# Side-chain changes at a nanobody interface with Hcp

A histidine on a β-strand, with tyrosines, a valine and an arginine nearby, marked the modelled binding site on Hcp, the tube protein of the gammaproteobacterial type VI secretion system.

Target sequence: MSLPAYMYLYDENGQLIKGSCMALDREGAIEIMNSSYGVYQNTCRNTGKLMGSREHNAFTLHKEIDKTSPYFAVAVCQSKRLQKAVIHYYDINEAGIEYEIYRITLTSIVIMSVNASHAYIPGSRTPGMMENILISYSGIEWFYIEGNIKYDDDWSRPVGYNQQKK

Starting nanobody (VHH): QVQLVESGGALVQPGGSLRLSCAASGFTGIDLDMRWYRQAPGKEREWVATIEMDNDFTAYEDSVKGRFTISRDDARNTVYLQMNSLKPEDTAVYYCAKKVFDRSTRRDITSWGQGTQVTVSS

Folding the sequences together gives this model.
Amino acid sequence: MSLPAYMYLYDENGQLIKGSCMALDREGAIEIMNSSYGVYQNTCRNTGKLMGSREHNAFTLHKEIDKTSPYFAVAVCQSKRLQKAVIHYYDINEAGIEYEIYRITLTSIVIMSVNASHAYIPGSRTPGMMENILISYSGIEWFYIEGNIKYDDDWSRPVGYNQQKK
Amino acid sequence: QVQLVESGGALVQPGGSLRLSCAASGFTGIDLDMRWYRQAPGKEREWVATIEMDNDFTAYEDSVKGRFTISRDDARNTVYLQMNSLKPEDTAVYYCAKKVFDRSTRRDITSWGQGTQVTVSS
């Protein structure tokens, strides 16, 4: 059984853009119904040779239309640079209890696109208004909670390209 | 086991300030966050502020934003709630809560303090 993810998003002034979530431990979060992100390193398919530095895909999410939706639209229109987002991922343990398994922190954020959609499905109770949001960022932290394992990356400059020693 | 001790609650005049403290001890596991809640008589407990322990993320309920500031002192395992421009509607028992990941049960465990009374009246 999959669970929603929960995002806390900070505006250009470092203030929380309050989401609609009211659940205990998740107050003020933006509930995410679907998300994806990734990092890859280009290689030559025939040789496996590296073809440049790593690239990070945009963080993509789907959410229901709510009180944050006008803010996202304005953020695109005004080219706002937001400070950060923290995304919390949950799993279910052997006893059927939710726990936080993974946390992603994105820094120096720009909202790249907002695409709203509406679908009426007769007889369905599924929300009819959804939006897809693409987020660019210049830094990421991966936190696997059970292992207390954290790593981060900042790609304002490719690692190893024209590198200077301290 | 996690033990939380709140302090700093008092009677104060409207417009006044208070600093609440929440000292944590005895936790074993992955430290996730500390939060403040409040409960006025006859009302449900409501969330006030959060601070995450791994990234200094902070968040506030709309009614206290700009007036309250959550902060932490890692050396003392203590979280503070600085409350400025206090209003009569801020009158409540203030509770701190601490969330840790417990590896032995693979679950998030929230522990609560006993609460500290804040009263704002003339």

All structures and effects came from computation, and none was measured experimentally. Residues are numbered sequentially along each chain, not by an antibody scheme. Every change was made in the nanobody, and each variant was compared with the parent sequence, the best design up to that point.

## CDR2 and the target's strands

The first variant combined E52→F in CDR2 with K99→R in CDR3. E52 had hydrogen-bonded to target H88 and formed a salt bridge with target R103, while K99 had only grazed the target. The pair boosted predicted affinity and was carried forward. F52 lay against target Y8 and H88, and R99 paired with target E100. An aromatic ring plausibly suited those ring-bearing neighbours, although this variant did not separate the two changes.

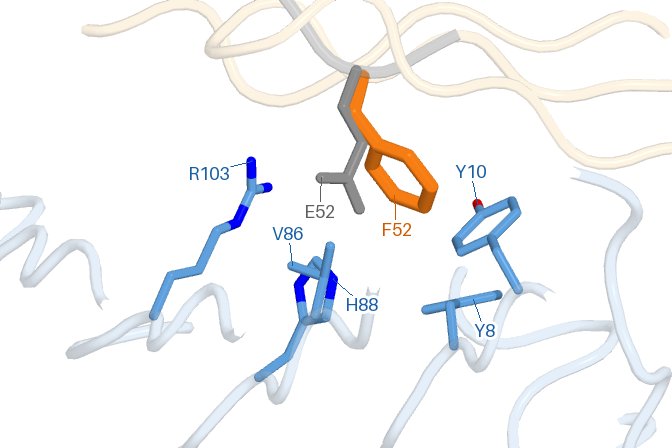
E52→F beside target Y8, H88 and R103, with the old side chain in gray, the new one in orange and target residues in blue. These views use one predicted model apiece and draw its polar contacts as dashes; the discussion ignores those that don't recur across predictions.

F57→G removed a ring that had rested on target Y10, K84, V86 and T105. It appeared to improve modelled binding and was retained. Glycine made little contact, but nearby binder N55 gained a backbone hydrogen bond to target K84, so the loop may have settled better without the bulk.

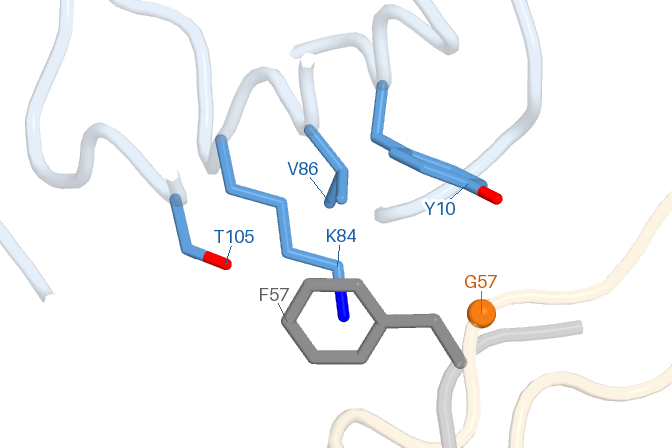
F57→G beside target Y10, K84, V86 and T105.

F52→Y added a hydroxyl to the ring lying against target Y8 and H88. The variant was predicted to bind less avidly than the parent sequence, and F52 stayed. Tyrosine kept both contacts and added a hydrogen bond to target Y8, which perhaps did not repay the cost of taking the hydroxyl out of water.

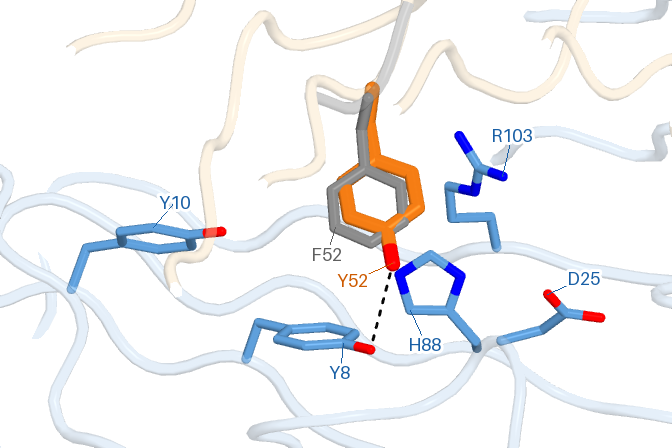
F52→Y beside target Y8, D25 and H88.

F52→K replaced the same ring and was paired with R103→K in CDR3, where the binder's arginine had hydrogen-bonded to the backbone of target E146 and G147. This variant was predicted to associate far less readily and was dropped. No reliable bound structure emerged, so contacts could not show which change was responsible.

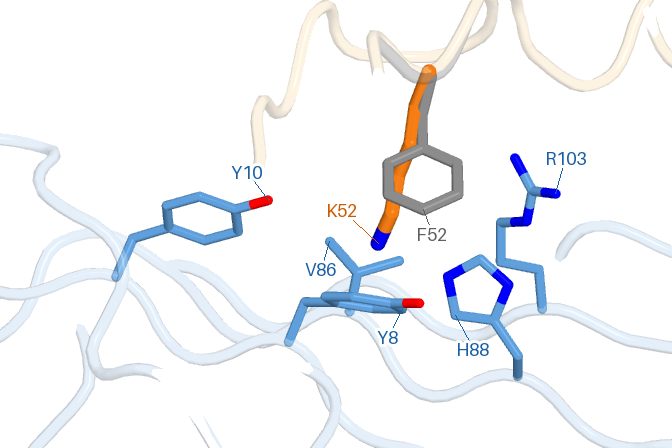
F52→K, overlaid on the parent sequence's pose, near target Y8, H88 and R103.

D56→G altered a CDR2 residue that had no consistent contact with the target. With this change, binding was expected to be far poorer, and D56 was kept. The complex could not be modelled with confidence. Lost contacts offered no explanation, but glycine may have loosened a loop shape that aspartate supported.

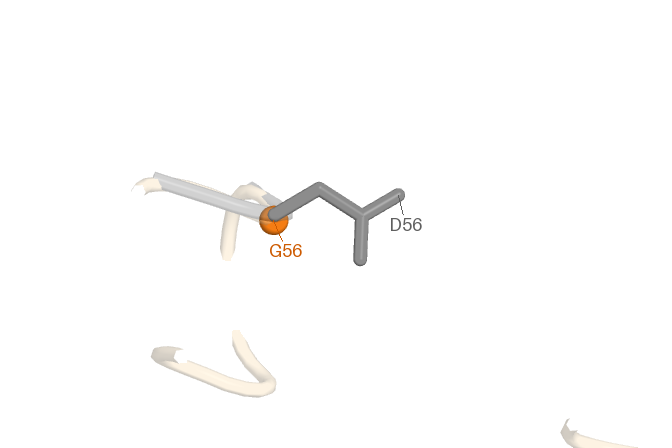
D56→G, overlaid on the parent sequence's pose, with no target residue close enough to draw.

## The CDRs around target D25, E100 and I145

R99→K restored the starting lysine where arginine, in the parent sequence, formed a salt bridge with target D25. Predicted recognition of the target improved, and K99 was carried forward. Lysine bridged both target D25 and E100, which may have made better use of this acidic pair. The result also suggested that F52 had supplied the gain in the first variant.

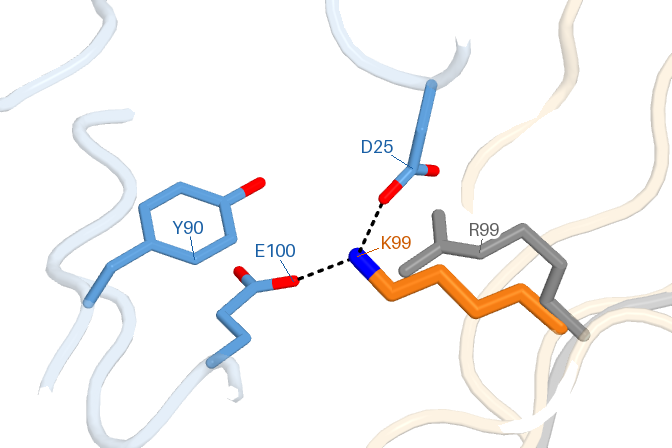
R99→K beside target D25, Y90 and E100.

L32→E in CDR1 was combined with G57→W. L32 had leaned on target I145, and G57 had scarcely reached target Y10 and K84. The changes severely compromised predicted affinity and were discarded. E32 formed a salt bridge with target R103 but sat near the like charge of target E100. W57 covered target Y10 and K84, while binder N55 lost its backbone bond to that lysine. Either the new charge or the renewed bulk could have been responsible.

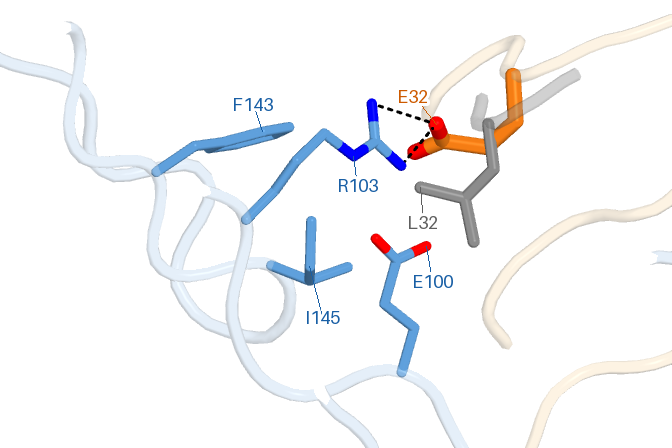
L32→E beside target E100, R103, F143 and I145.

D33→L removed a CDR1 carboxylate that lay close to another, target D25. It appeared to impair modelled binding greatly, so D33 remained. Leucine hardly touched target D25, and binder K99 lost its salt bridge to target E100. A hydrophobic side chain may have disturbed this charged cluster enough to outweigh any relief from repulsion.

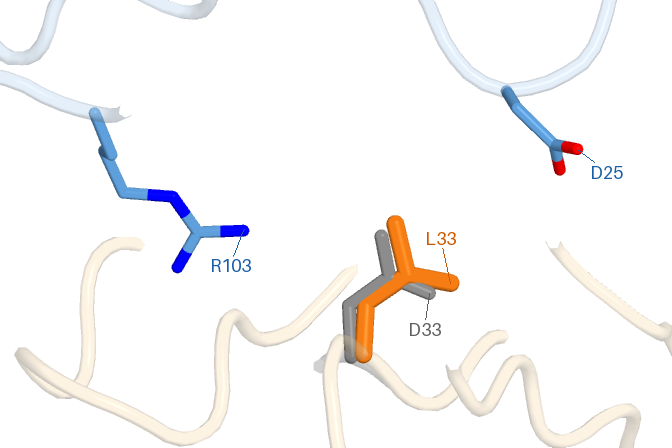
D33→L beside target D25 and R103.

I30→L was tested with R106→L. I30 had contacted target I145 and N148, while the R106 side chain had hydrogen-bonded to target Y99 and formed a salt bridge with target E146. The variant was predicted to bind far less avidly and was set aside. The nanobody shifted, L30 met target F143 and I145, and L106 still touched target E146 without either polar interaction. Losing these was a plausible cause, although neither change was tested alone.

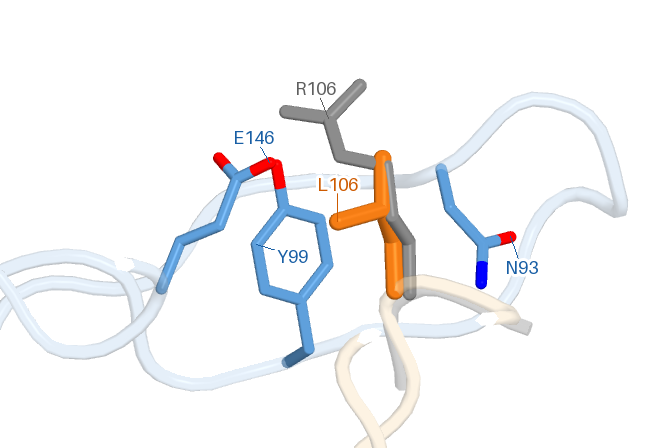
R106→L beside target N93, Y99 and E146.

## The strand surfaces at target H88 and Y99

N55→Y in CDR2 accompanied R107→L in CDR3. N55 had hydrogen-bonded to target K84, and R107 had rested on target I97. The variant was predicted to associate more readily and became the parent sequence. Y55 lay against target V86, H88 and R103 and hydrogen-bonded to the histidine, while binder D56 took up a backbone bond to target K84. L107 spanned target I97 and Y99. Broader packing at either position could have accounted for the gain.

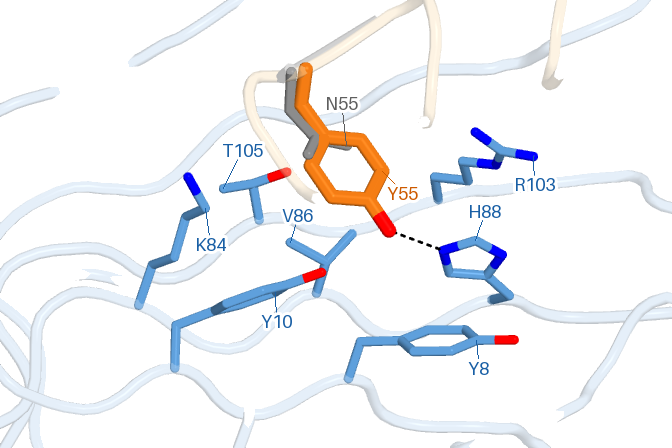
N55→Y beside target K84, V86, H88 and R103.

D108→L replaced an aspartate that touched target Y99 and hydrogen-bonded to the backbone of target E100, despite the nearby negative charges of target D25 and E100. Binding was expected to be poorer with this change, and it was not kept. Leucine contacted target Y90, Y99 and E100 but lost the hydrogen bond, which was apparently worth more than the added packing.

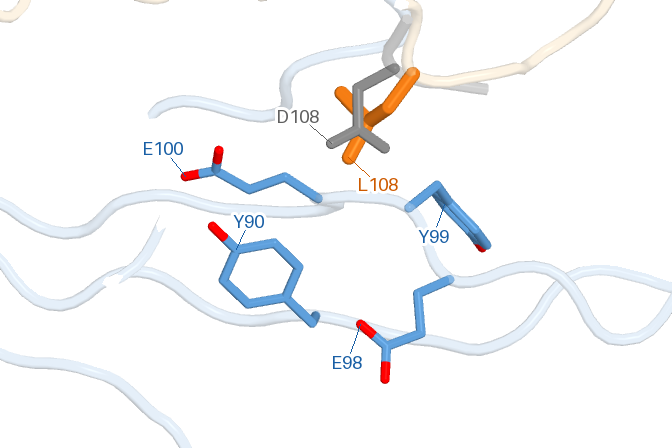
D108→L beside target Y90, Y99 and E100.

K99→R revisited a lysine that now touched target D25, hydrogen-bonded to target Y90 and paired with target E100. Predicted recognition was about equal to that of the parent sequence, which kept K99. Arginine lost the hydrogen bond but held the salt bridge to target E100. It had lacked that bridge when lysine outperformed it earlier, which may explain the differing outcomes.

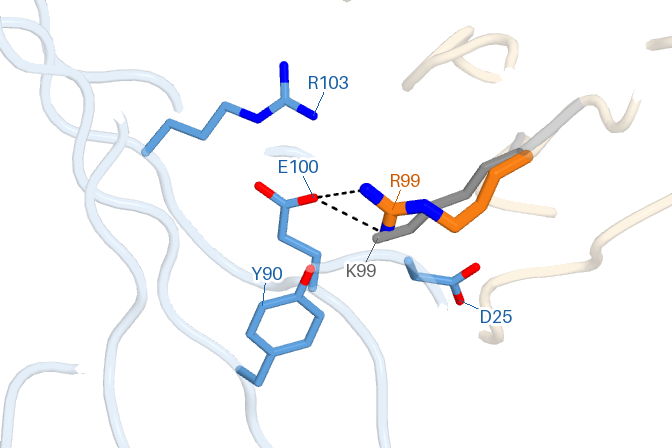
K99→R beside target D25, Y90, E100 and R103.

## CDR1 and its neighbours near target F143 to N148

I30→Y enlarged a residue that lay against target E146 and N148. The change left predicted affinity essentially intact and was not adopted. Tyrosine contacted target G147 and N148, suggesting that the position had room for a ring but gained little from one.

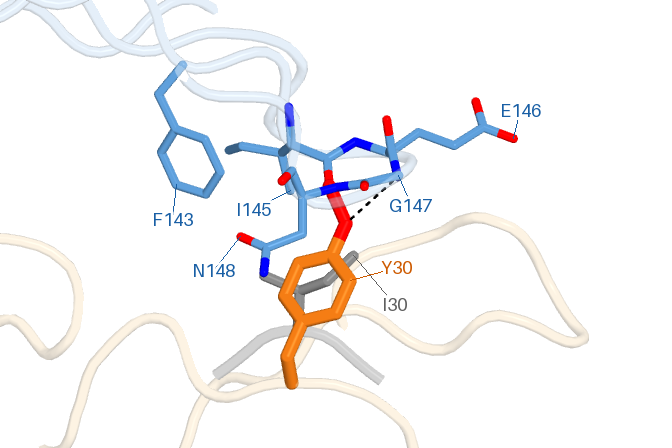
I30→Y beside target E146, G147 and N148.

L32→G and F52→L trimmed two hydrophobic side chains. L32 had contacted target R103 and I145, and F52 had contacted target Y8 and H88. Together the changes appeared to impair modelled binding severely, and both were rejected. The nanobody could not be placed reliably on the target. Reduced packing was a likely cause, but the share of each position remained unknown.

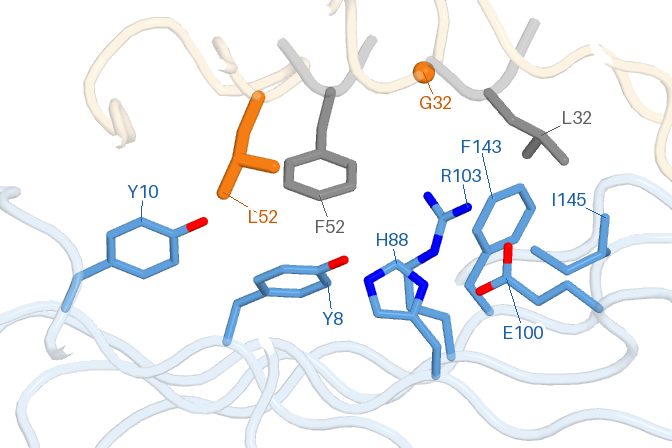
F52→L and L32→G, overlaid on the parent sequence's pose, near target Y8, H88, R103 and I145.

## Side chains facing target V86, I97 and D25

Y55→N reverted the tyrosine lying on target V86, H88 and R103, with L107 left in place. The variant was predicted to bind less avidly, so Y55 stayed. Asparagine recovered its hydrogen bonds to target K84 and touched target V86, but no longer reached target H88 or R103. This isolated a contribution from tyrosine, probably through its wider coverage of the strands.

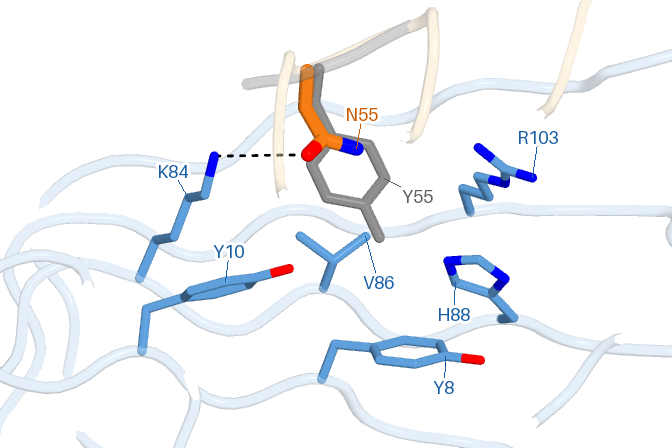
Y55→N beside target K84, V86, H88 and R103.

Y55→D exchanged the same ring, and its hydrogen bond to target H88, for a short acidic side chain. The variant was predicted to associate far less readily and was discarded. D55 formed a salt bridge with target K84, which seemingly could not compensate for the lost packing. A third consecutive aspartate, between binder D54 and D56, may also have strained the loop.

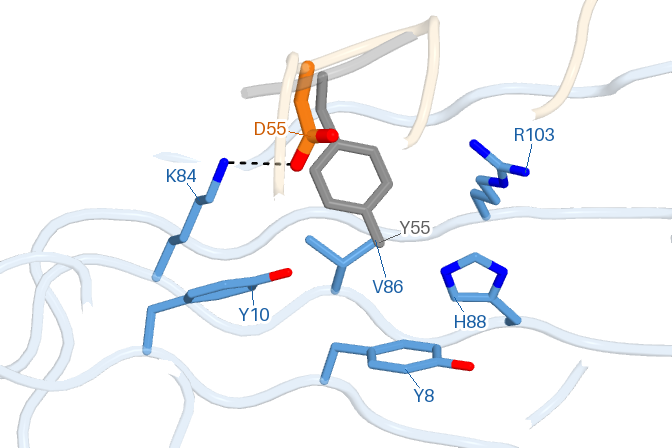
Y55→D beside target K84, V86, H88 and R103.

L107→R reverted the leucine that spanned target I97 and Y99. With arginine restored, binding was expected to be comparable, and the parent sequence kept L107. R107 still rested on target I97, presumably through its aliphatic stem. The earlier joint gain therefore appeared to belong mainly to Y55.

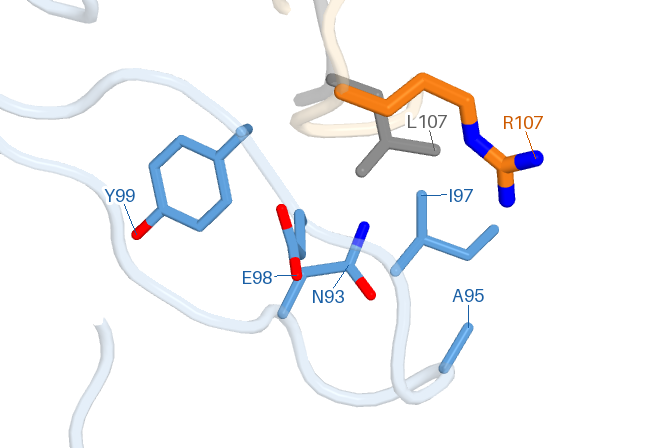
L107→R beside target N93, I97 and Y99.

D33→S replaced the carboxylate near target D25 with a small, neutral, polar group. Predicted recognition about matched that of the parent sequence, and D33 was retained. Like leucine, serine made minimal contact with target D25, but it left the salt bridge between binder K99 and target E100 intact. Small size or polarity thus seemed to matter more here than charge.

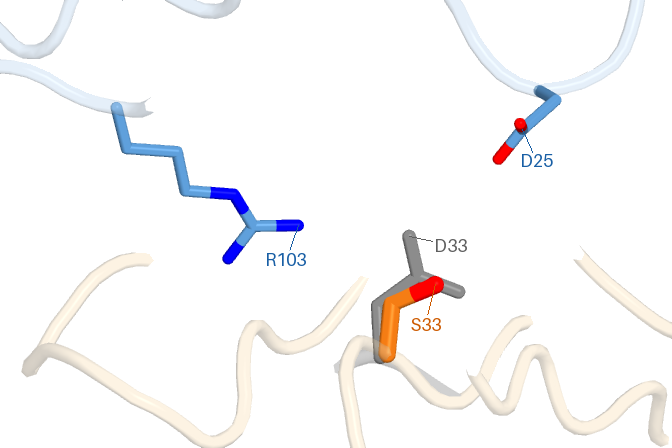
D33→S beside target D25 and R103.

## The whole interface

The best design carried E52→F, N55→Y, F57→G and R107→L, and was predicted to bind far better than the starting nanobody.

Final sequence: QVQLVESGGALVQPGGSLRLSCAASGFTGIDLDMRWYRQAPGKEREWVATIFMDYDGTAYEDSVKGRFTISRDDARNTVYLQMNSLKPEDTAVYYCAKKVFDRSTRLDITSWGQGTQVTVSS

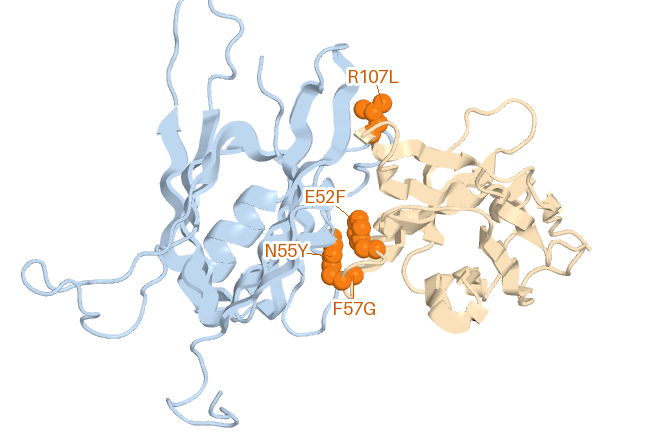
The final complex, with the target in pale blue, the nanobody in pale orange and the side chains that differ from the start as orange spheres.

The predictions favored aromatic CDR2 side chains around target H88: phenylalanine at binder position 52, which also met target Y8, and tyrosine at 55, which also covered target V86 and R103. In the same loop they favored glycine at 57 and aspartate at 56, possibly for reasons of loop shape. At the target's acidic patch, they favored a positive side chain at 99 that reached target E100, with lysine at least as good as arginine. They also preferred a small polar residue at 33 and an aspartate at 108 that bonded to the target backbone.

Binder L32 against target I145 and binder R106 against target E146 seemed worth preserving, although that evidence came only from paired changes. Position 30 accepted isoleucine or tyrosine, and 107 accepted leucine or arginine. The predictions argued against a hydroxyl on the ring at 52, short polar or acidic residues at 55, glycine at 56, and leucine in place of the aspartates at 33 and 108, even though both lay near like charges.